# Minibinder design against an LRAT domain-containing protein

The target is an LRAT domain-containing protein from Euacanthomorphacea.

Target sequence: MDPKKFDAEPGDLIEIDRWMYQHWAIYIGGEEVVNFAPPNGDIALEHPKGQVKREKIWEVVGNDKFKINNLLDDKYQPRERDIIVKDAVRMVGLELPYHLTFCNCEHFVTYIRYGIPESTQCFLRV

Starting binder: MTPEEEIEEYLNRRMKENGLDIEEFKPQRDLGLHYYKKMLAMGLYTLEEAKKKADELVEQLKQ

Here is the predicted structure of the unmutated complex.
Amino acid sequence: MDPKKFDAEPGDLIEIDRWMYQHWAIYIGGEEVVNFAPPNGDIALEHPKGQVKREKIWEVVGNDKFKINNLLDDKYQPRERDIIVKDAVRMVGLELPYHLTFCNCEHFVTYIRYGIPESTQCFLRV
Amino acid sequence: MTPEEEIEEYLNRRMKENGLDIEEFKPQRDLGLHYYKKMLAMGLYTLEEAKKKADELVEQLKQ
């Protein structure tokens, strides 16, 4: 995505293409996101101390492709944007177990935006 | 009671005992609980391990 055309609104989901997998974050405005990841990277099969962090979007994106992707809007009603942002920010600093199948970055963002933790992420792109 | 029902009751009770309003902390509680229930259903946690994780969550929320 061209940075000059970055038009995310608070509450939007950001999908970051890490080549072999996708990383997910919630835009909270001010070029910041909240995301959930293992402490030493952004993917793992499991880790006992996954972390919810508030980060600058460009530090999370780095050189990777990314897009706004509110992936379940056609299936579920998103929560109000103010509520999405409030809940995301309130969870910063929380540690929860990270699990690629059951509790990963995608489950985090889908829960906050939709109230339903869902993930289609596979640890191999297939 | 299934282990999934037991951990939900346990977490709710521990939150109330520690003065944590469930509606105020609903996102944290719901996401943690979702994970504990999945781990119990897959046999990856015992109920005691899930309770330990729930206690850790409660302690985090108190801070």
């Amino acid at each position: 995505m061209d940075p000059k055309k970055f038009d995310a609104e608070p509450g939007d989901l950001i999908e970051i293409d890490r080549w072999m997998y996708q990383h997910w974050a919630i835009y909270i405005g001010g070029e910041e996101v909240v995301n959930f990841a293992p402490p030493n990277g952004d993917i793992a099969l499991e880790h006992p101390k996954g972390q919810v962090k508030r980060e600058k979007i460009w530090e999370v994106v780095g050189n990777d492709k990314f897009k706004i992707n509110n992936l379940l809007d056609d299936k579920y009603q998103p929560r109000e944007r103010d509520i999405i942002v409030k809940d995301a920010v309130r969870m910063v600093g929380l540690e929860l177990p990270y699990h690629l199948t059951f509790c990963n970055c995608e489950h985090f963002v889908t829960y906050i935006r939709y109230g339903i933790p869902e993930s289609t992420q596979c640890f191999l792109r297939v | 009671m299934t282990p999934e029902e037991e951990i939900e009751e346990y977490l709710n009770r521990r939150m109330k005992e520690n003065g944590l309003d469930i509606e105020e902390f609903k996102p944290q509680r719901d996401l943690g609980l979702h994970y504990y229930k999945k781990m119990l259903a897959m046999g990856l946690y015992t109920l005691e391990e899930a309770k330990k994780k729930a206690d850790e969550l409660v302690e985090q929320l108190k801070q």

All structures and binding effects described here were computed, and none was measured.

## L31F, H34F, Y36F and M42S

Binder L31 lay against target M91, F108 and Y111, while H34 touched target P117 and hydrogen-bonded to the F102 backbone. Binder M42 touched target F102, and Y36 had no steady partner. For predicted binding, the four changes were beneficial, and they were kept.

F31 retained the leucine's partners and added target F36, L96, C103 and H107. Binder F34 lost the hydrogen bond but reached target H107, S42 stayed on F102, and binder F36 remained unengaged. Fuller packing in a largely hydrophobic pocket probably helped, though no change was tested alone.

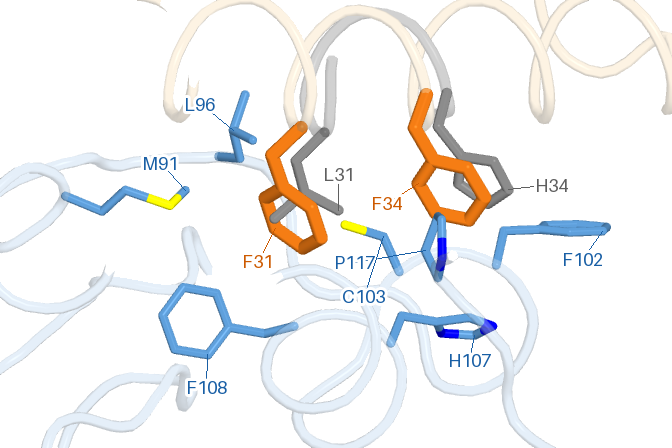
L31F and H34F near target M91, F102, H107 and F108, with old side chains gray, new ones orange and target residues blue. Here and below, any dashes link polar atoms that lie close in one sampled model; some don't hold up in repeat predictions, and the text doesn't count them.

## K38R

Binder K38 rested on target F102. K38R rendered the binder neither more nor less potent in the prediction and was dropped. Arginine added hydrogen bonds to the target backbone at T101 and F102, perhaps worth little where water competes for them.

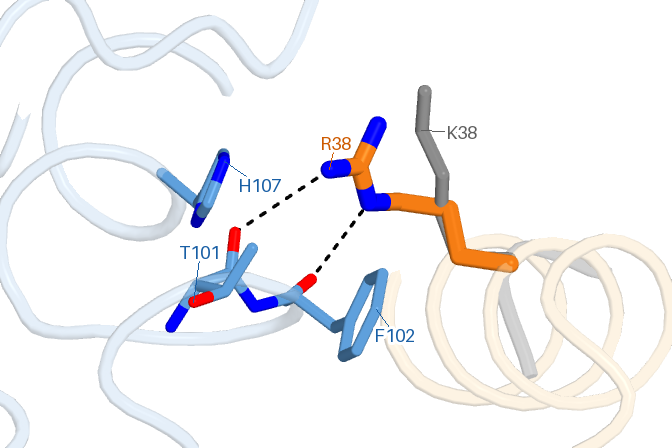
K38R beside target T101, F102 and H107.

## E24L, K26E, F31Q and Y35N

Binder E24 made a backbone hydrogen bond with target R90, and K26 grazed R90 and Y111. Binder F31 filled the pocket, and Y35 touched target P97 and C103. In silico, this mutant had far lower affinity than the best design so far. It could not be placed reliably on the target, plausibly because a polar glutamine suits the hydrophobic pocket poorly.

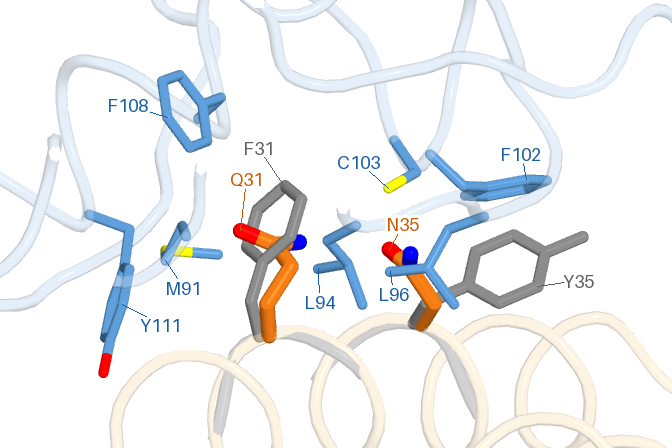
F31Q and Y35N laid onto the earlier design's pose, near target M91, L96, C103 and F108.

## M39Y

Binder M39 contacted target H99 and F102. The computed verdict on M39Y was strongly detrimental. Tyrosine touched target P97 and F102, while binder F31 lost contact with target F36. A rigid ring may fit this spot worse than flexible methionine and disturb the pocket nearby.

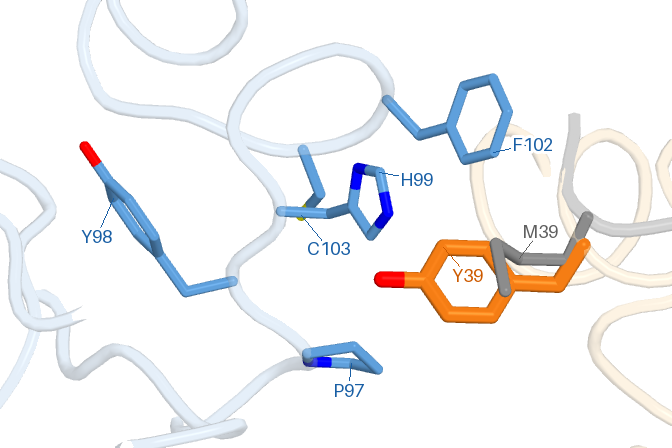
M39Y among target P97, H99 and F102.

## E24V, D30V, F34V and Q60R

Binder E24 bonded through the backbone to target R90, D30 hydrogen-bonded to Y111, and F34 covered H107 and P117. Binder Q60 lay along target L94 and E95, hydrogen-bonding to the E95 backbone. With these changes, binding was predicted to be much poorer. No dependable complex emerged. Valine favors helices weakly, so placing it repeatedly in the binder's second helix may have compounded any lost contacts.

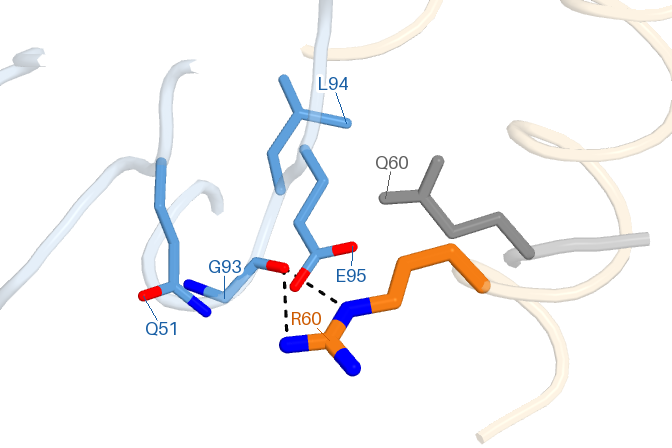
Q60R near target G93, L94 and E95.

## L61I

Binder L61, in the third helix, only brushed target L94. For modelled binding, L61I was harmful. Isoleucine had no steady target partner, but so faint a lost contact hardly explains the result.

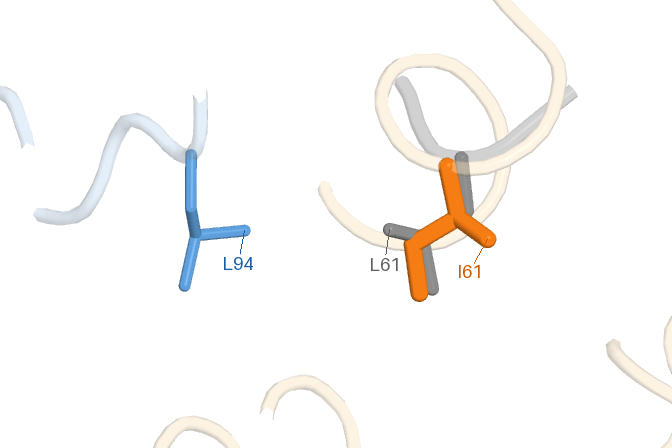
L61I beside target L94.

## F31I and S42G

Binder F31 spanned the pocket from target M91 to H107, and S42 touched target F102. The pair rendered the binder less potent in the prediction. I31 kept only target M91, L96 and Y111, and G42 scarcely reached F102. Binder Y35 gained contacts, but P27 lost target R90 and M91. An underfilled pocket is a likely cause, although glycine could also have loosened the helix.

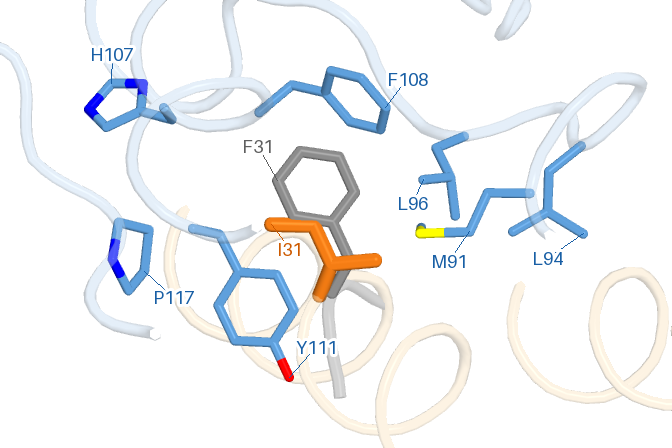
F31I among target M91, L96, H107, F108 and Y111.

## Y35A

Binder Y35, in the second helix, sat against target P97 and C103. In silico, Y35A raised affinity, and the mutant became the best design so far.

Alanine kept both partners. Binder F34 now reached target C103, and binder F36 and M39 reached P97, although M39 left F102. Removing the bulky ring probably let neighboring side chains settle against the target.

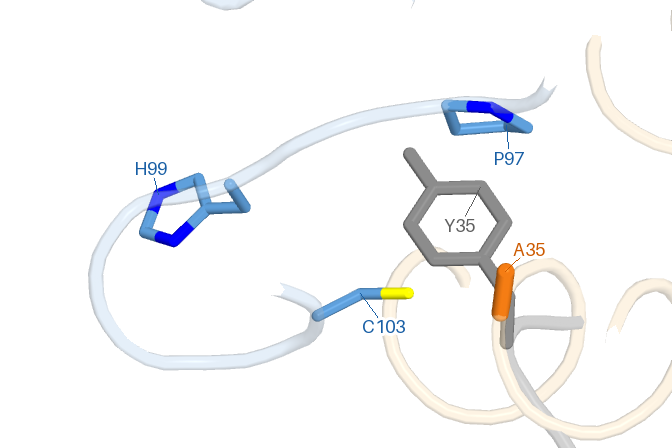
Y35A near target P97, H99 and C103.

## F34W

Binder F34 contacted target C103, H107 and P117. The computed verdict on F34W was inconsequential, so phenylalanine stayed. Tryptophan had the same partners, while binder D30 lost its hydrogen bond to target Y111, and F31 and A35 lost some packing. The site seems to accept a larger ring without rewarding it.

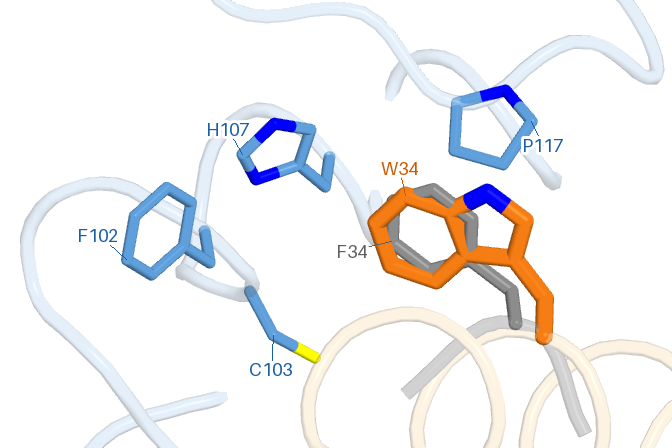
F34W against target C103, H107 and P117.

## Q28W, F34S, F36I and L44G

Binder Q28 hydrogen-bonded to the target R90 backbone and touched M91 and L94. Binder F34 covered target C103, H107 and P117, binder F36 met P97, and L44 met H99 and F102. With all four replaced, binding was expected to be far poorer. The binder's position was uncertain, perhaps because the mutant removed a hydrogen-bonding amide and shrank several hydrophobic side chains at once.

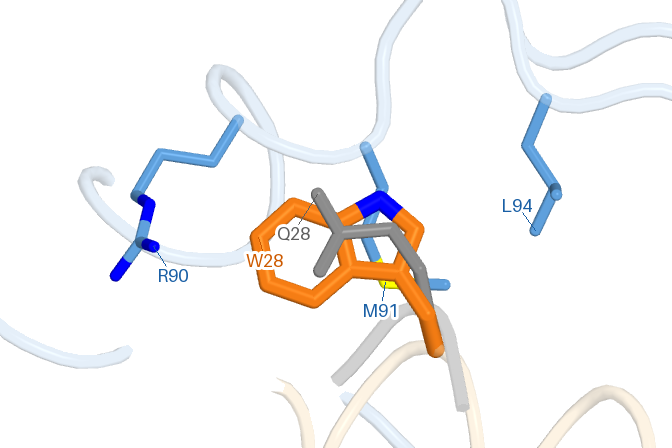
Q28W near target R90, M91 and L94.

## Y45M

Binder Y45, in the loop after the second helix, leaned on target P97. For predicted binding, Y45M made little difference and was not kept. Methionine also touched P97, with small gains and losses elsewhere, suggesting that either side chain supplies enough nonpolar surface.

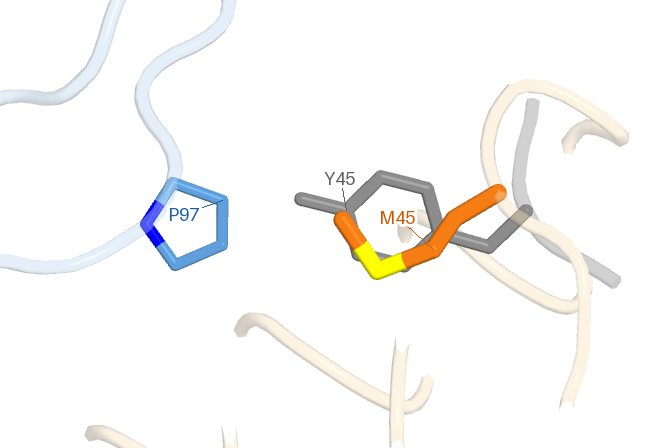
Y45M beside target P97.

## K38Q and K53Q

Binder K38 by now only grazed target F102, and K53, in the third helix, had no steady partner. These changes rendered the binder more potent in the prediction and were carried forward.

Q38 rested on target F102 and hydrogen-bonded to its backbone. Binder Q53 hydrogen-bonded to target K49, which also formed a salt bridge with binder E56. Removing a positive charge near K49 may have favored that pairing. Arginine at 38 had bonded to the same backbone without benefit, which hints that Q53 mattered, but neither glutamine was tested alone.

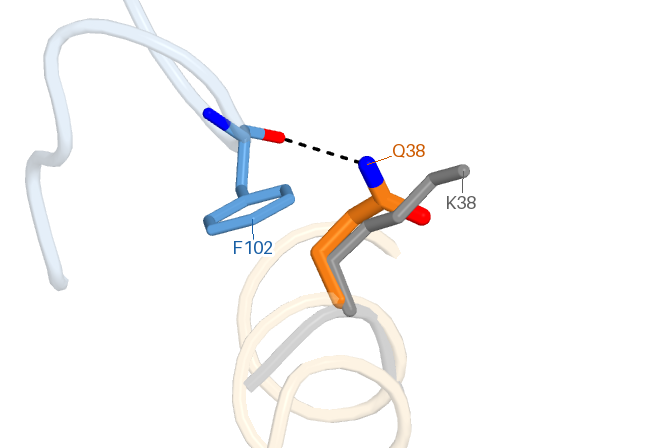
K38Q beside target F102.

## P27Q, Q38M, L44K and Y45N

Binder P27 lay against target D87, R90 and M91, and Q38 bonded to the F102 backbone. Binder L44 touched target H99 and F102, and Y45 touched P97. In silico, the mutant lost a great deal of affinity.

Q27 bonded to target Y111 but left R90 and M91. M38 lost the backbone bond, K44 kept only target H99, and N45 made no steady contact. Binder Q28, D30 and Q53 also lost hydrogen bonds, so the damage was probably spread across the interface.

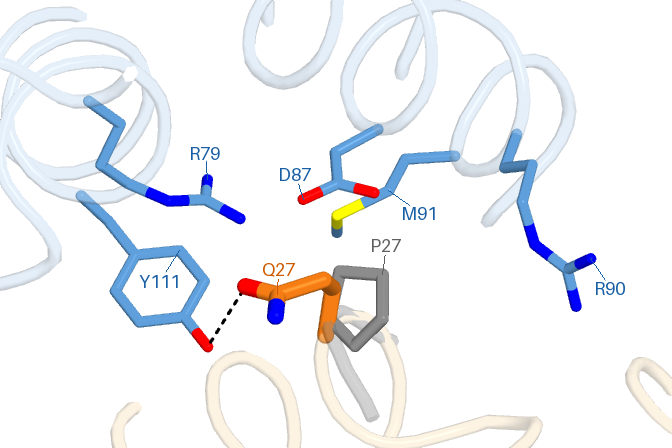
P27Q near target D87, R90, M91 and Y111.

## E24N, K26L, D30E and F31M

Binder E24 and K26 lay by target R90, D30 hydrogen-bonded to Y111, and F31 occupied the pocket. The computed verdict on this mutant was neutral, and it was set aside.

N24 preserved the backbone bond, L26 stayed peripheral, and E30 touched target Y111 without bonding to it. M31 kept most of the pocket, including target H107 and F108, which isoleucine had missed. A long, flexible hydrophobic chain can apparently stand in for the ring.

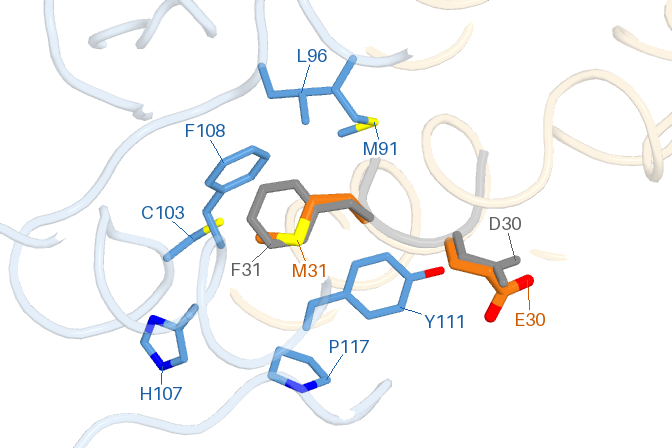
F31M and D30E near target M91, H107, F108 and Y111.

## E23M, P27R, G32Q and F34A

Binder E23 and G32 skimmed target R90 and L96, respectively. Binder P27 sat on target D87, R90 and M91, and F34 on C103, H107 and P117. With these changes, binding was predicted to be much poorer.

R27 formed a salt bridge with target D87 but approached the like-charged R79. Binder Q32 reached target L96 and P97, M23 had no steady partner, and A34 only grazed P117. Binder Q28 and D30 lost their hydrogen bonds. Charge repulsion and the missing ring may have outweighed the new contacts.

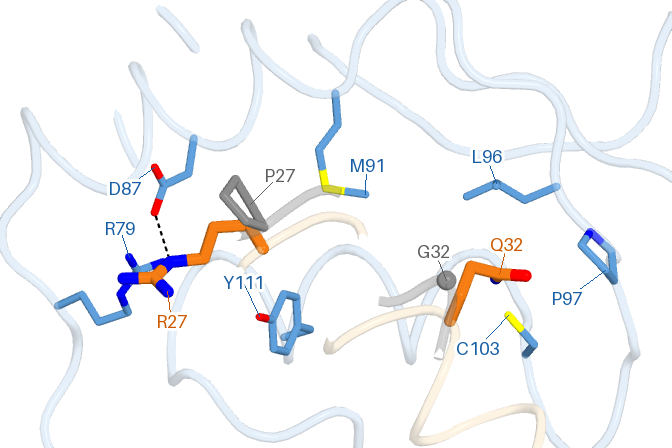
P27R and G32Q near target R79, D87, L96 and P97.

## F25Y, D30I, A35W and S42V

Binder F25 brushed target R90, D30 bonded to Y111, A35 touched P97 and C103, and S42 touched F102. For modelled binding, the combination was very harmful.

Y25 and V42 kept their predecessors' partners, while I30 could not hydrogen-bond to target Y111. W35 added target L96, H99 and F102, but binder F36 and M39 lost P97, and Q38 lost its backbone bond. Bulk at 35 probably displaced its neighbors, consistent with the effect of Y35A.

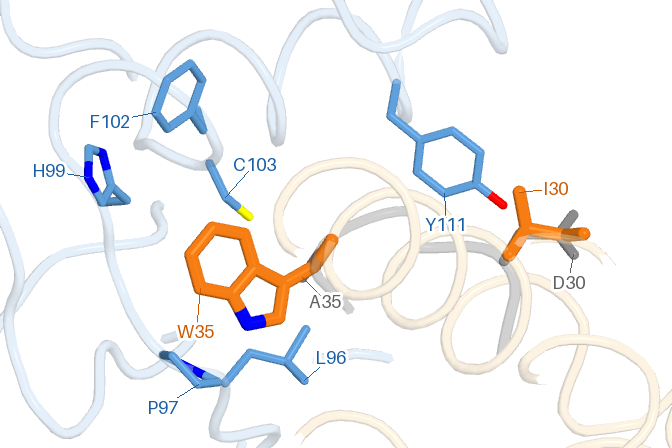
A35W and D30I near target P97, F102, C103 and Y111.

## E24Q and F36W

Binder E24 made its backbone bond with target R90, and binder F36 touched P97. The pair rendered the binder less potent in the prediction. Q24 kept the bond and W36 added target L96, but binder P27 lost target M91, M39 lost H99, and D30 lost its bond to Y111. The larger ring may have nudged the helix out of place.

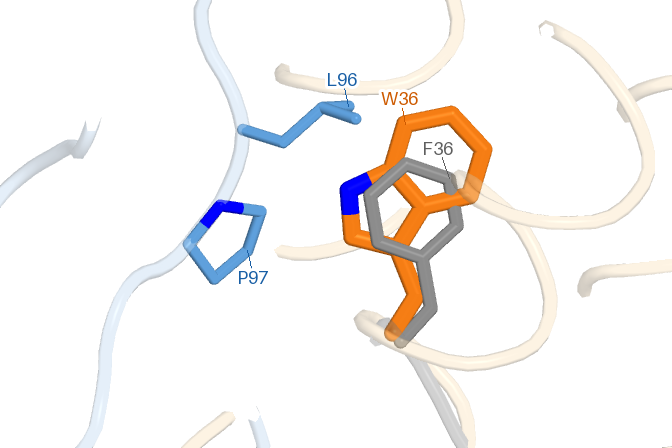
F36W near target L96 and P97.

## The final design

The best design overall carried L31F, H34F, Y35A, Y36F, K38Q, M42S and K53Q. It was predicted to bind far better than the starting binder, with a confidently modelled interface.

Final binder: MTPEEEIEEYLNRRMKENGLDIEEFKPQRDFGLFAFKQMLASGLYTLEEAKKQADELVEQLKQ

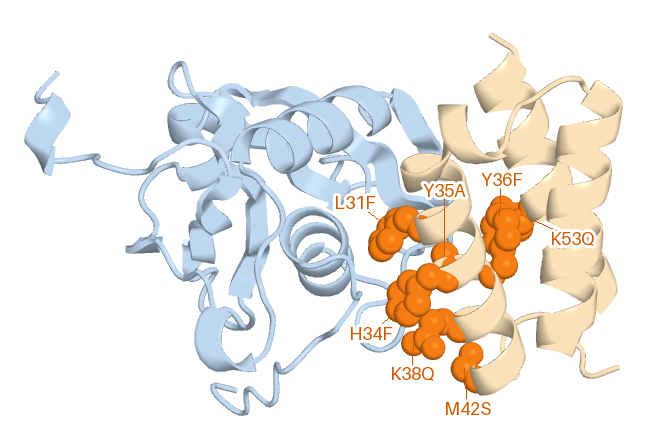
The final complex, with the target pale blue, the binder pale orange and side chains that differ from the start as orange spheres.

## What the target wants from a binder

The predictions favored an interface carried by the binder's second helix. Position 31 called for phenylalanine, or possibly methionine, in the pocket around target M91, L96, H107, F108 and Y111. Position 34 suited an aromatic ring over target H107 and P117. A small alanine at 35 appeared to let binder F36 and M39 reach target P97, with binder L44 and Y45 extending the packing along target P97, H99 and F102.

At the edges, the favored design kept binder P27 against target M91 and used glutamines at 28, 38 and 60 to hydrogen-bond to the target backbone. Binder Q53 and E56 paired with target K49.

The predictions disfavored tyrosine at 35 or 39 and isoleucine at 61. Mutants with glutamine or isoleucine at 31, a small residue at 34, tryptophan at 35 or 36, or a replacement for P27 also fared worse, though each carried other changes. Extra contacts alone did not ensure better predicted binding, particularly when neighboring residues lost theirs.